# Fitting a minibinder to a bacterial Imm33 protein

A phenylalanine on one of the target's strands presented its ring to three hydrophobic side chains of the binder, with acidic loops close by. That target was a bacterial immunity protein Imm33 domain-containing protein, and the binder was a 93-residue minibinder that met it with an N-terminal loop and its first and third helices.

Here is the target: MAKKFRLKAEDIKPLATGRGACFATDMITCNGKLVGFMYREAPDGPEDSGWRFMAGLEDQDYMDDPANHDVYDVNTIANYDPSIVPLLDEPEGSVFERTPGTKNFRPVTDWAPPED

And the starting design: MSKRRITKKYMEAFQEAYEQYLKVAPLAKEGWKYAEKYEEIVEKGENKEEIKEELKEKMREVIKKLEELAKNAIGSIEEEIEINIKRLREVIK

Predicted starting complex, target first:
Amino acid sequence: MAKKFRLKAEDIKPLATGRGACFATDMITCNGKLVGFMYREAPDGPEDSGWRFMAGLEDQDYMDDPANHDVYDVNTIANYDPSIVPLLDEPEGSVFERTPGTKNFRPVTDWAPPED
Amino acid sequence: MSKRRITKKYMEAFQEAYEQYLKVAPLAKEGWKYAEKYEEIVEKGENKEEIKEELKEKMREVIKKLEELAKNAIGSIEEEIEINIKRLREVIK
């Protein structure tokens, strides 16, 4: 079914173009939440940046439902939350968590994506 | 608290959208490249009308290809295509 994206196509600006695909949860694109947790893992294929974005409010049941996620160009997510742009060149393995109520992220060093 | 990963098994659910992204991405890159060249010529006020018209035609061709992909686009890919079409139309109008 069609999702109701919060931003209009004509309002997307070139903030972080040429960086490939990413995955993001609907809390960011449909529900008005900023990125609260982001990590970069090994690409799953060509053009995949490895970046995965979430609001940080999602419980495990939400995260386990594929319908709550989608594929985006990285630039699209940067338009939803421009505060991620300075971090987009960080290497594979990087993990960041937003300091609540601020534009600032801090590195997370004791977390890695779980094995599936 | 600690396990906020889009798991690999959910990648099968995204396979078609991701494959569509792979078809859209090179067209988007091509269109943005033509748009940049066109805008540079206009900004500099250069007398390169043949090149400007060639770039417009190439952007129109990209739009047509994106419109074809849009017919079967799923999920966010429909929106990604629309973003690119609207940018190119704005540049060439």

Every structure and verdict here came from a prediction, with nothing measured at the bench. Each step mutated the reference, meaning the best design up to that point, and was judged against it.

## 1. M11V

We began in helix 1, where binder Met11 lay against target Phe23 and Asp44. M11V was predicted to be harmless, and the reference stayed. Valine only grazed Asp44, which suggested that reaching the ring from here was optional.

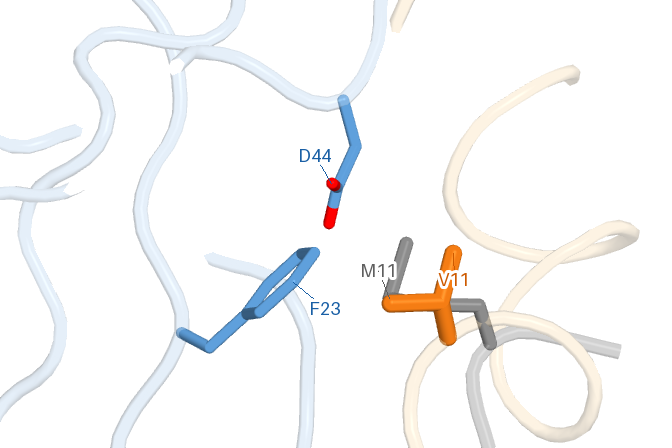
M11V beside target Phe23 and Asp44, with the old side chain gray, the new one orange and target residues blue. Here and below, any dashes link polar atoms that lie close in one sampled model; the discussion ignores those that don't recur across predictions.

## 2. R87I

In helix 3, R87I replaced an arginine that just brushed target Pro14. The modelled interaction got weaker, so the mutation was dropped. Isoleucine scarcely reached target Ile12, while binder Glu79 lost a hydrogen bond and binder Lys86 a salt bridge. Perhaps a β-branched side chain sat poorly at this point in the helix.

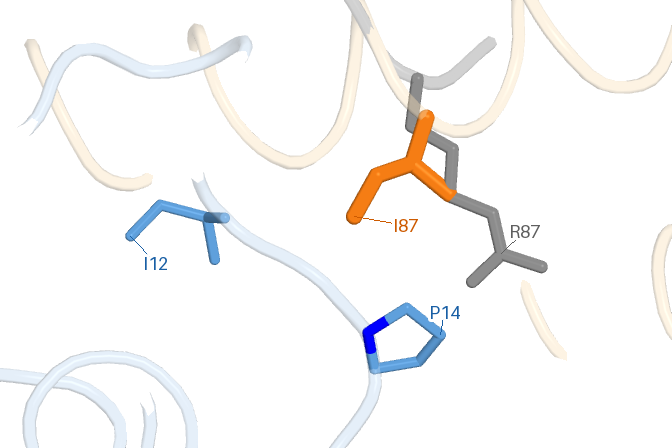
R87I with target Ile12 and Pro14.

## 3. R4V

Binder Arg4, in the loop, rested on target Met54 and Gly56. R4V was predicted to be tolerated, without displacing the reference. Valine met target Glu58 and Met63 instead, and binder Arg5 lost contacts, as though the loop had comparable alternative poses.

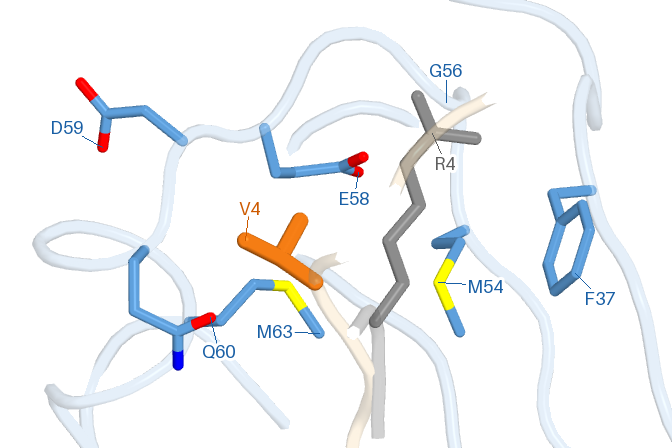
R4V near target Met54, Gly56, Glu58 and Met63.

## 4. R4E

R4E reversed the charge of that same arginine beside target Met54 and Gly56. It was expected neither to help nor to hurt, and was set aside. Glutamate merely skimmed target Pro114, so the arginine's packing probably counted for little.

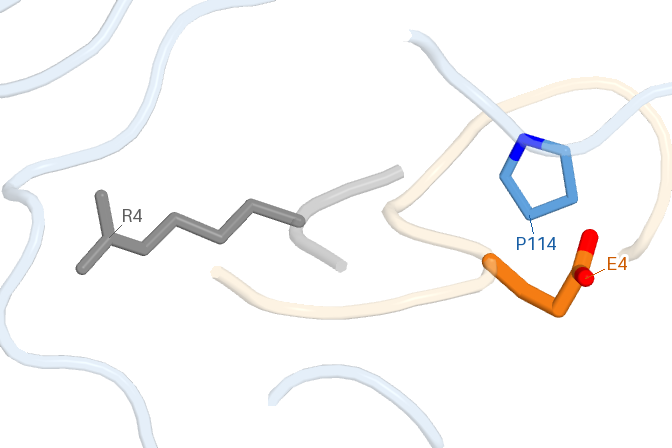
R4E by target Pro114, with the old binder laid onto the new pose.

## 5. I6M

Binder Ile6 touched target Phe23 and His69, and its backbone hydrogen-bonded to target Tyr39. With I6M, the modelled interaction held level, and isoleucine stayed. Methionine kept the packing without the hydrogen bond, hinting that either hydrophobic side chain could cover these rings.

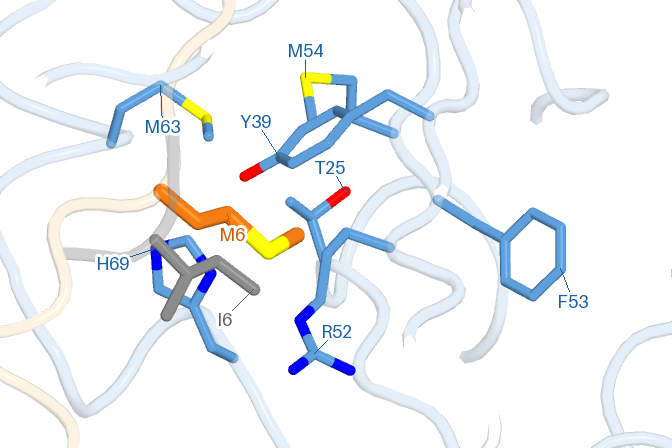
I6M among target Tyr39, Arg52, Met54 and His69.

## 6. E79Y

Binder Glu79 leaned on target Phe5 and hydrogen-bonded to the backbone of target Ala9. E79Y was predicted to boost binding, and it became the reference.

The tyrosine settled against the target's Phe5, Tyr72 and Tyr80, hydrogen-bonding to Tyr80 and the Leu7 backbone. The likely explanation was a closer chemical match: a ring offered these aromatic neighbours more surface than a carboxylate could, while the hydroxyl still supplied a polar tip.

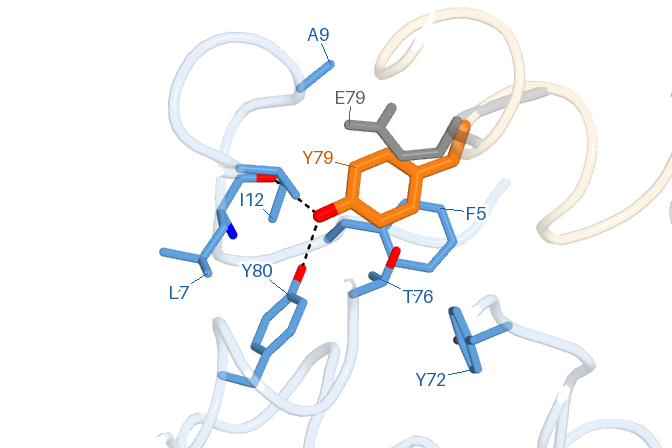
E79Y among target Phe5, Leu7, Ala9, Tyr72 and Tyr80.

## 7. F14L+W32R

F14L+W32R exchanged two aromatics in helix 1. Binder Phe14 had contacted target Phe23, Pro66, His69 and Val71, and binder Trp32 had rested on target Pro14. The pair was predicted to be advantageous and was carried forward.

Leucine lay on target Phe23, His69 and Asp70, and arginine on Thr17. Binder Ala17 and Ala25 also reached target Val71 and Glu47, respectively. Shedding bulky rings may have let the helix settle closer, but neither mutation was tested alone, so neither could take the credit.

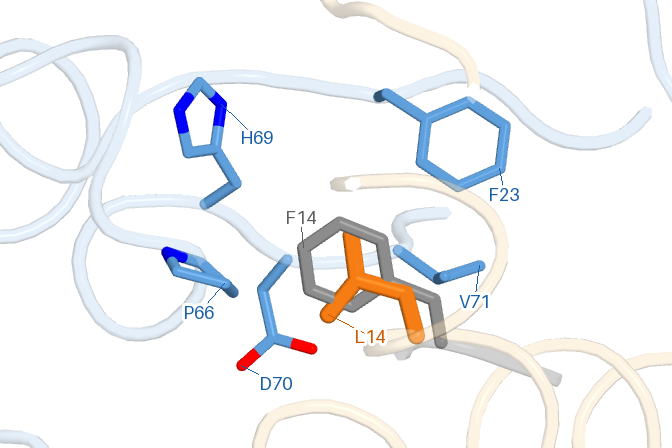
F14L with target Phe23, Pro66, His69, Asp70 and Val71.

## 8. K86A

K86A trimmed a lysine that formed a salt bridge with target Glu10. Predicted binding hardly moved, and the reference stood. Alanine still touched Glu10 without the charge pair, which may have been worth little, as is common where water competes.

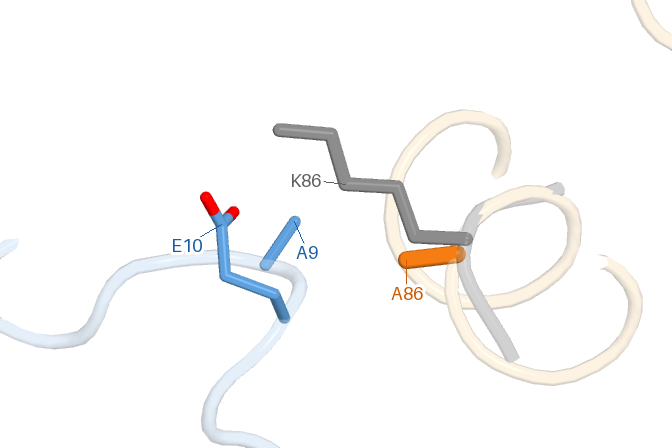
K86A next to target Ala9 and Glu10.

## 9. R87M

We returned to binder Arg87, at the fringe of target Pro14. R87M was predicted to be harmless but was not kept. Methionine lay along target Ile12 and Lys13. The charge thus seemed dispensable, pointing to shape as isoleucine's problem, although the reference had changed in between.

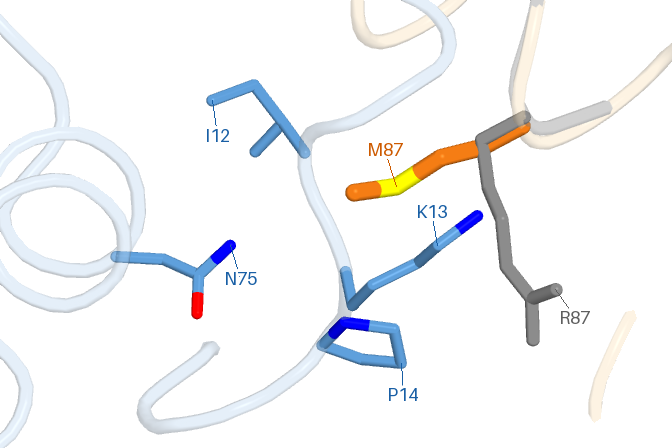
R87M near target Ile12, Lys13 and Pro14.

## 10. L14M

Binder Leu14 sat on target Phe23, His69 and Asp70. L14M left the modelled interaction about as strong, so leucine remained. Methionine kept those partners and added target Val71; apparently either side chain filled the space adequately.

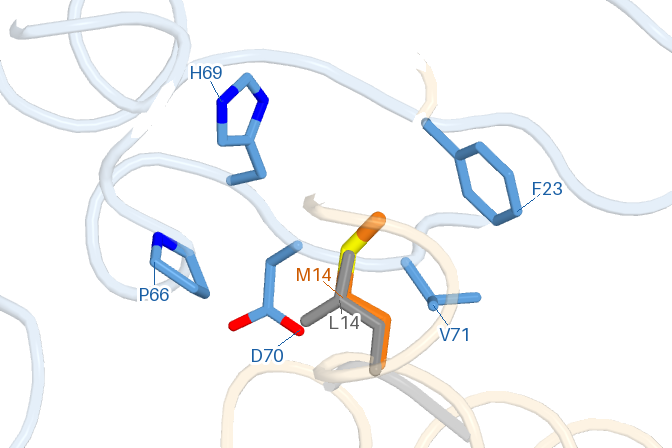
L14M against target Phe23, His69, Asp70 and Val71.

## 11. R5E+E90I

Binder Arg5 paired with target Glu41 and touched Pro113, whereas binder Glu90 had no consistent partner. R5E+E90I was predicted to be tolerated, leaving the reference unchanged. The new glutamate only brushed target Gln60, and the isoleucine target Glu10. Unless the two effects cancelled, this salt bridge also looked expendable.

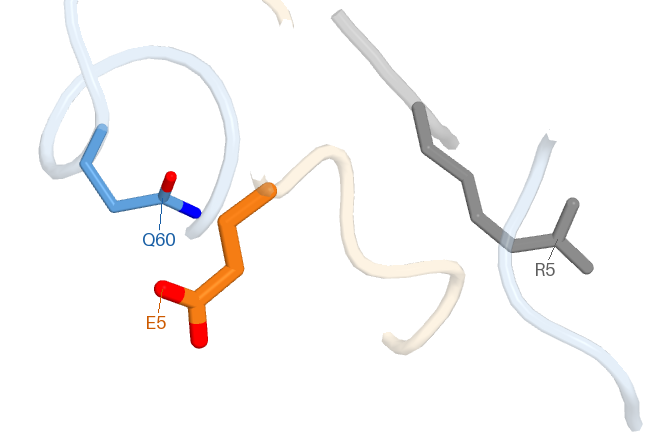
R5E by target Gln60, with the old binder superimposed on the new pose.

## 12. Y10I

Early in helix 1, binder Tyr10 touched and hydrogen-bonded to target Asp64. With Y10I the modelled interaction got stronger, giving us a new reference.

Isoleucine gave up the hydrogen bond but nestled against target Asp64, Pro66 and His69, while binder Arg5 regained bonds to target Pro114 and Asp116. A compact nonpolar side chain probably fitted the proline and histidine surfaces better than the long phenol had.

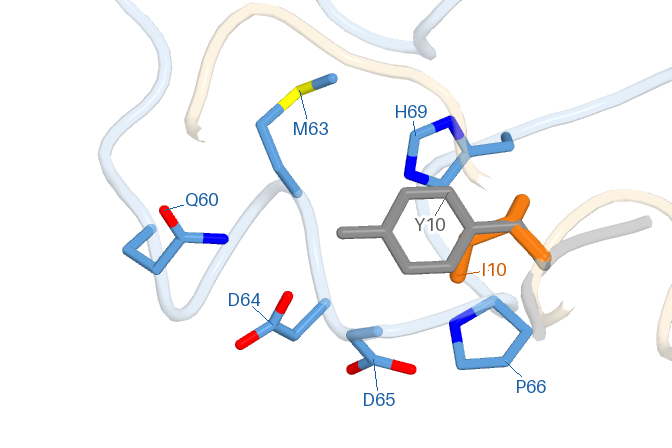
Y10I beside target Asp64, Pro66 and His69.

## 13. M11I

M11I revisited the methionine lying on target Phe23 and Asp44. It was predicted to be neutral and went no further. Isoleucine preserved both contacts, which, together with the valine result, suggested a position relaxed about hydrophobic shape.

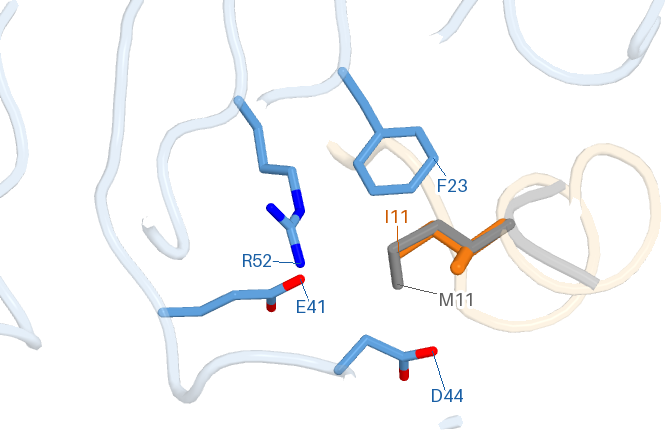
M11I with target Phe23, Glu41, Asp44 and Arg52.

## 14. R4Y

By now binder Arg4 touched target Phe37 and formed a salt bridge with Glu97. R4Y was expected to make little difference, and arginine stayed. Tyrosine moved to target Asp59, Gln60 and Met63, another sign that this loop could trade partners cheaply.

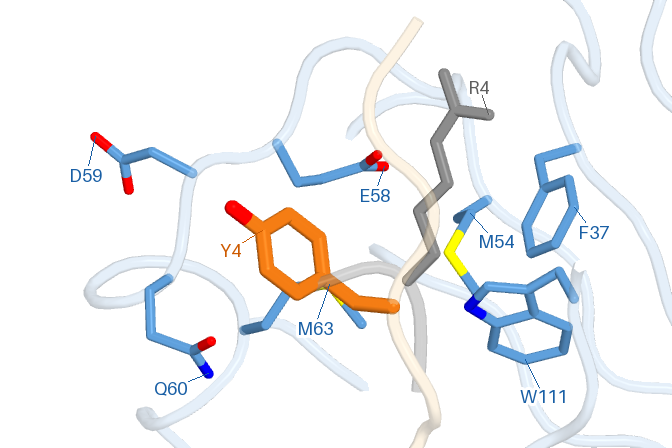
R4Y near target Phe37, Asp59, Gln60 and Met63.

## 15. K8S+I83M

Binder Lys8 paired with target Asp44 and held Asp116 by packing and a backbone hydrogen bond; binder Ile83 lay on target Ala9 and Ile12. K8S+I83M was predicted to be harmless, and was not adopted. Serine lost the salt bridge but added a hydrogen bond to Asp116, while methionine extended to target Thr76. Gains and losses may have balanced.

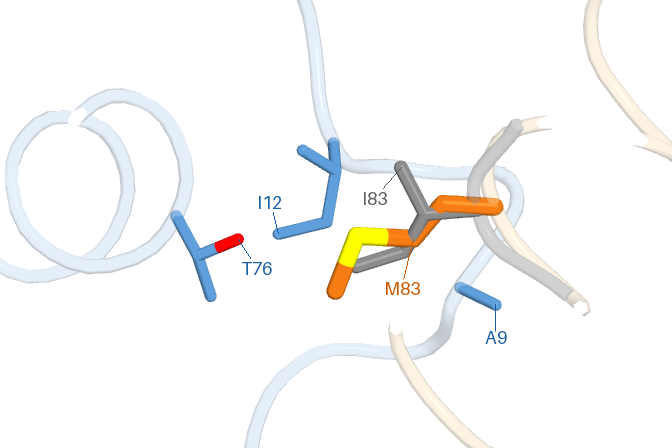
I83M beside target Ala9, Ile12 and Thr76.

## 16. S2H

S2H replaced a serine that hydrogen-bonded to target Gln60. Computed binding was much the same, and the reference held. Histidine contacted target Gly56 and Leu57, bonding backbone to backbone with Gly56, plausibly an even exchange for a mobile chain end.

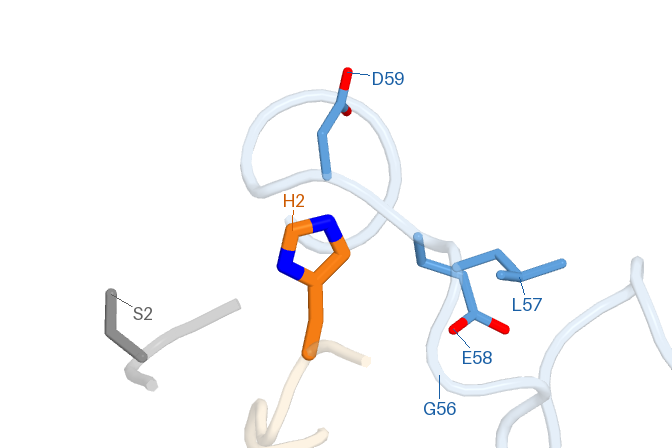
S2H near target Gly56 and Leu57, with the old binder overlaid on the new pose.

## 17. L22R+E82V

Binder Leu22 covered target Pro46 and Glu47, while binder Glu82 touched target Ala9 near the like-charged Glu10. L22R+E82V was predicted to be tolerated, and the reference was retained. Both new residues kept the packing, and the close pairing of negative charges vanished. The contacts did not explain why that brought no gain.

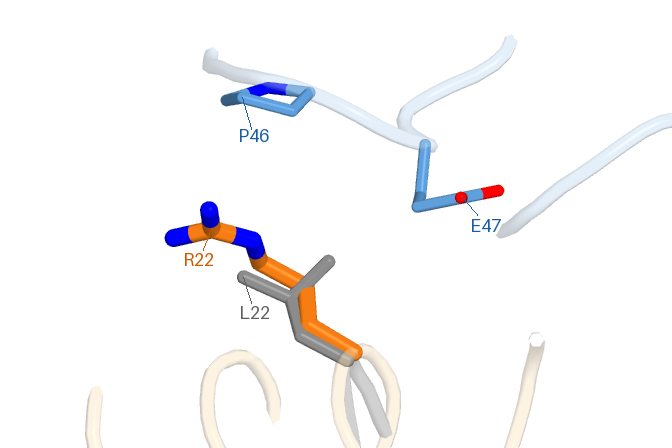
L22R against target Pro46 and Glu47.

## What this target wanted

The best design came from step 12 and carried Y10I+F14L+W32R+E79Y. It was predicted to bind far better than the start.

Its sequence was: MSKRRITKKIMEALQEAYEQYLKVAPLAKEGRKYAEKYEEIVEKGENKEEIKEELKEKMREVIKKLEELAKNAIGSIEYEIEINIKRLREVIK

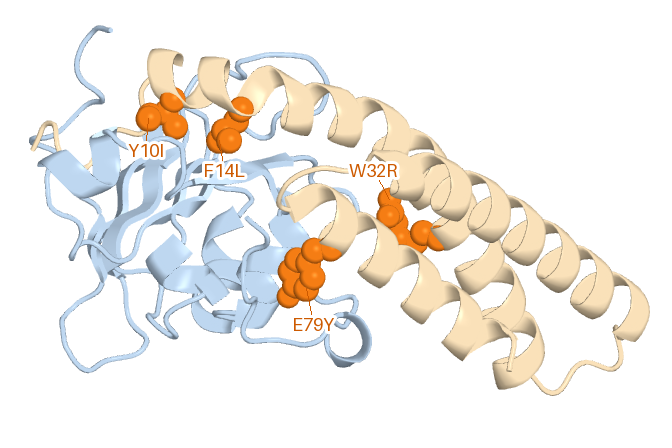
The final complex, with the target pale blue, the binder pale orange and side chains differing from the start as orange spheres.

So what did the predictions favor? On helix 3, they favored tyrosine at binder position 79, offering a ring and a hydroxyl to the target's aromatic cluster. Around target Phe23, Pro66 and His69, they favored aliphatic side chains: isoleucine at binder position 10, and leucine or methionine at 14, both tested only alongside arginine at 32. Binder positions 6 and 11 accepted the hydrophobic alternatives tried.

The binder's Tyr18, Tyr21, Ser76 and Glu80 hydrogen-bonded to the target's backbone in both the starting and final models. They looked worth preserving, though no mutation tested them.

The predictions gave little reason to pursue extra contacts in the N-terminal loop, or salt bridges at binder positions 4, 5, 8 and 86, despite the acidic surface. The one choice they argued against was isoleucine at binder position 87, where they favored a long, flexible side chain such as arginine or methionine.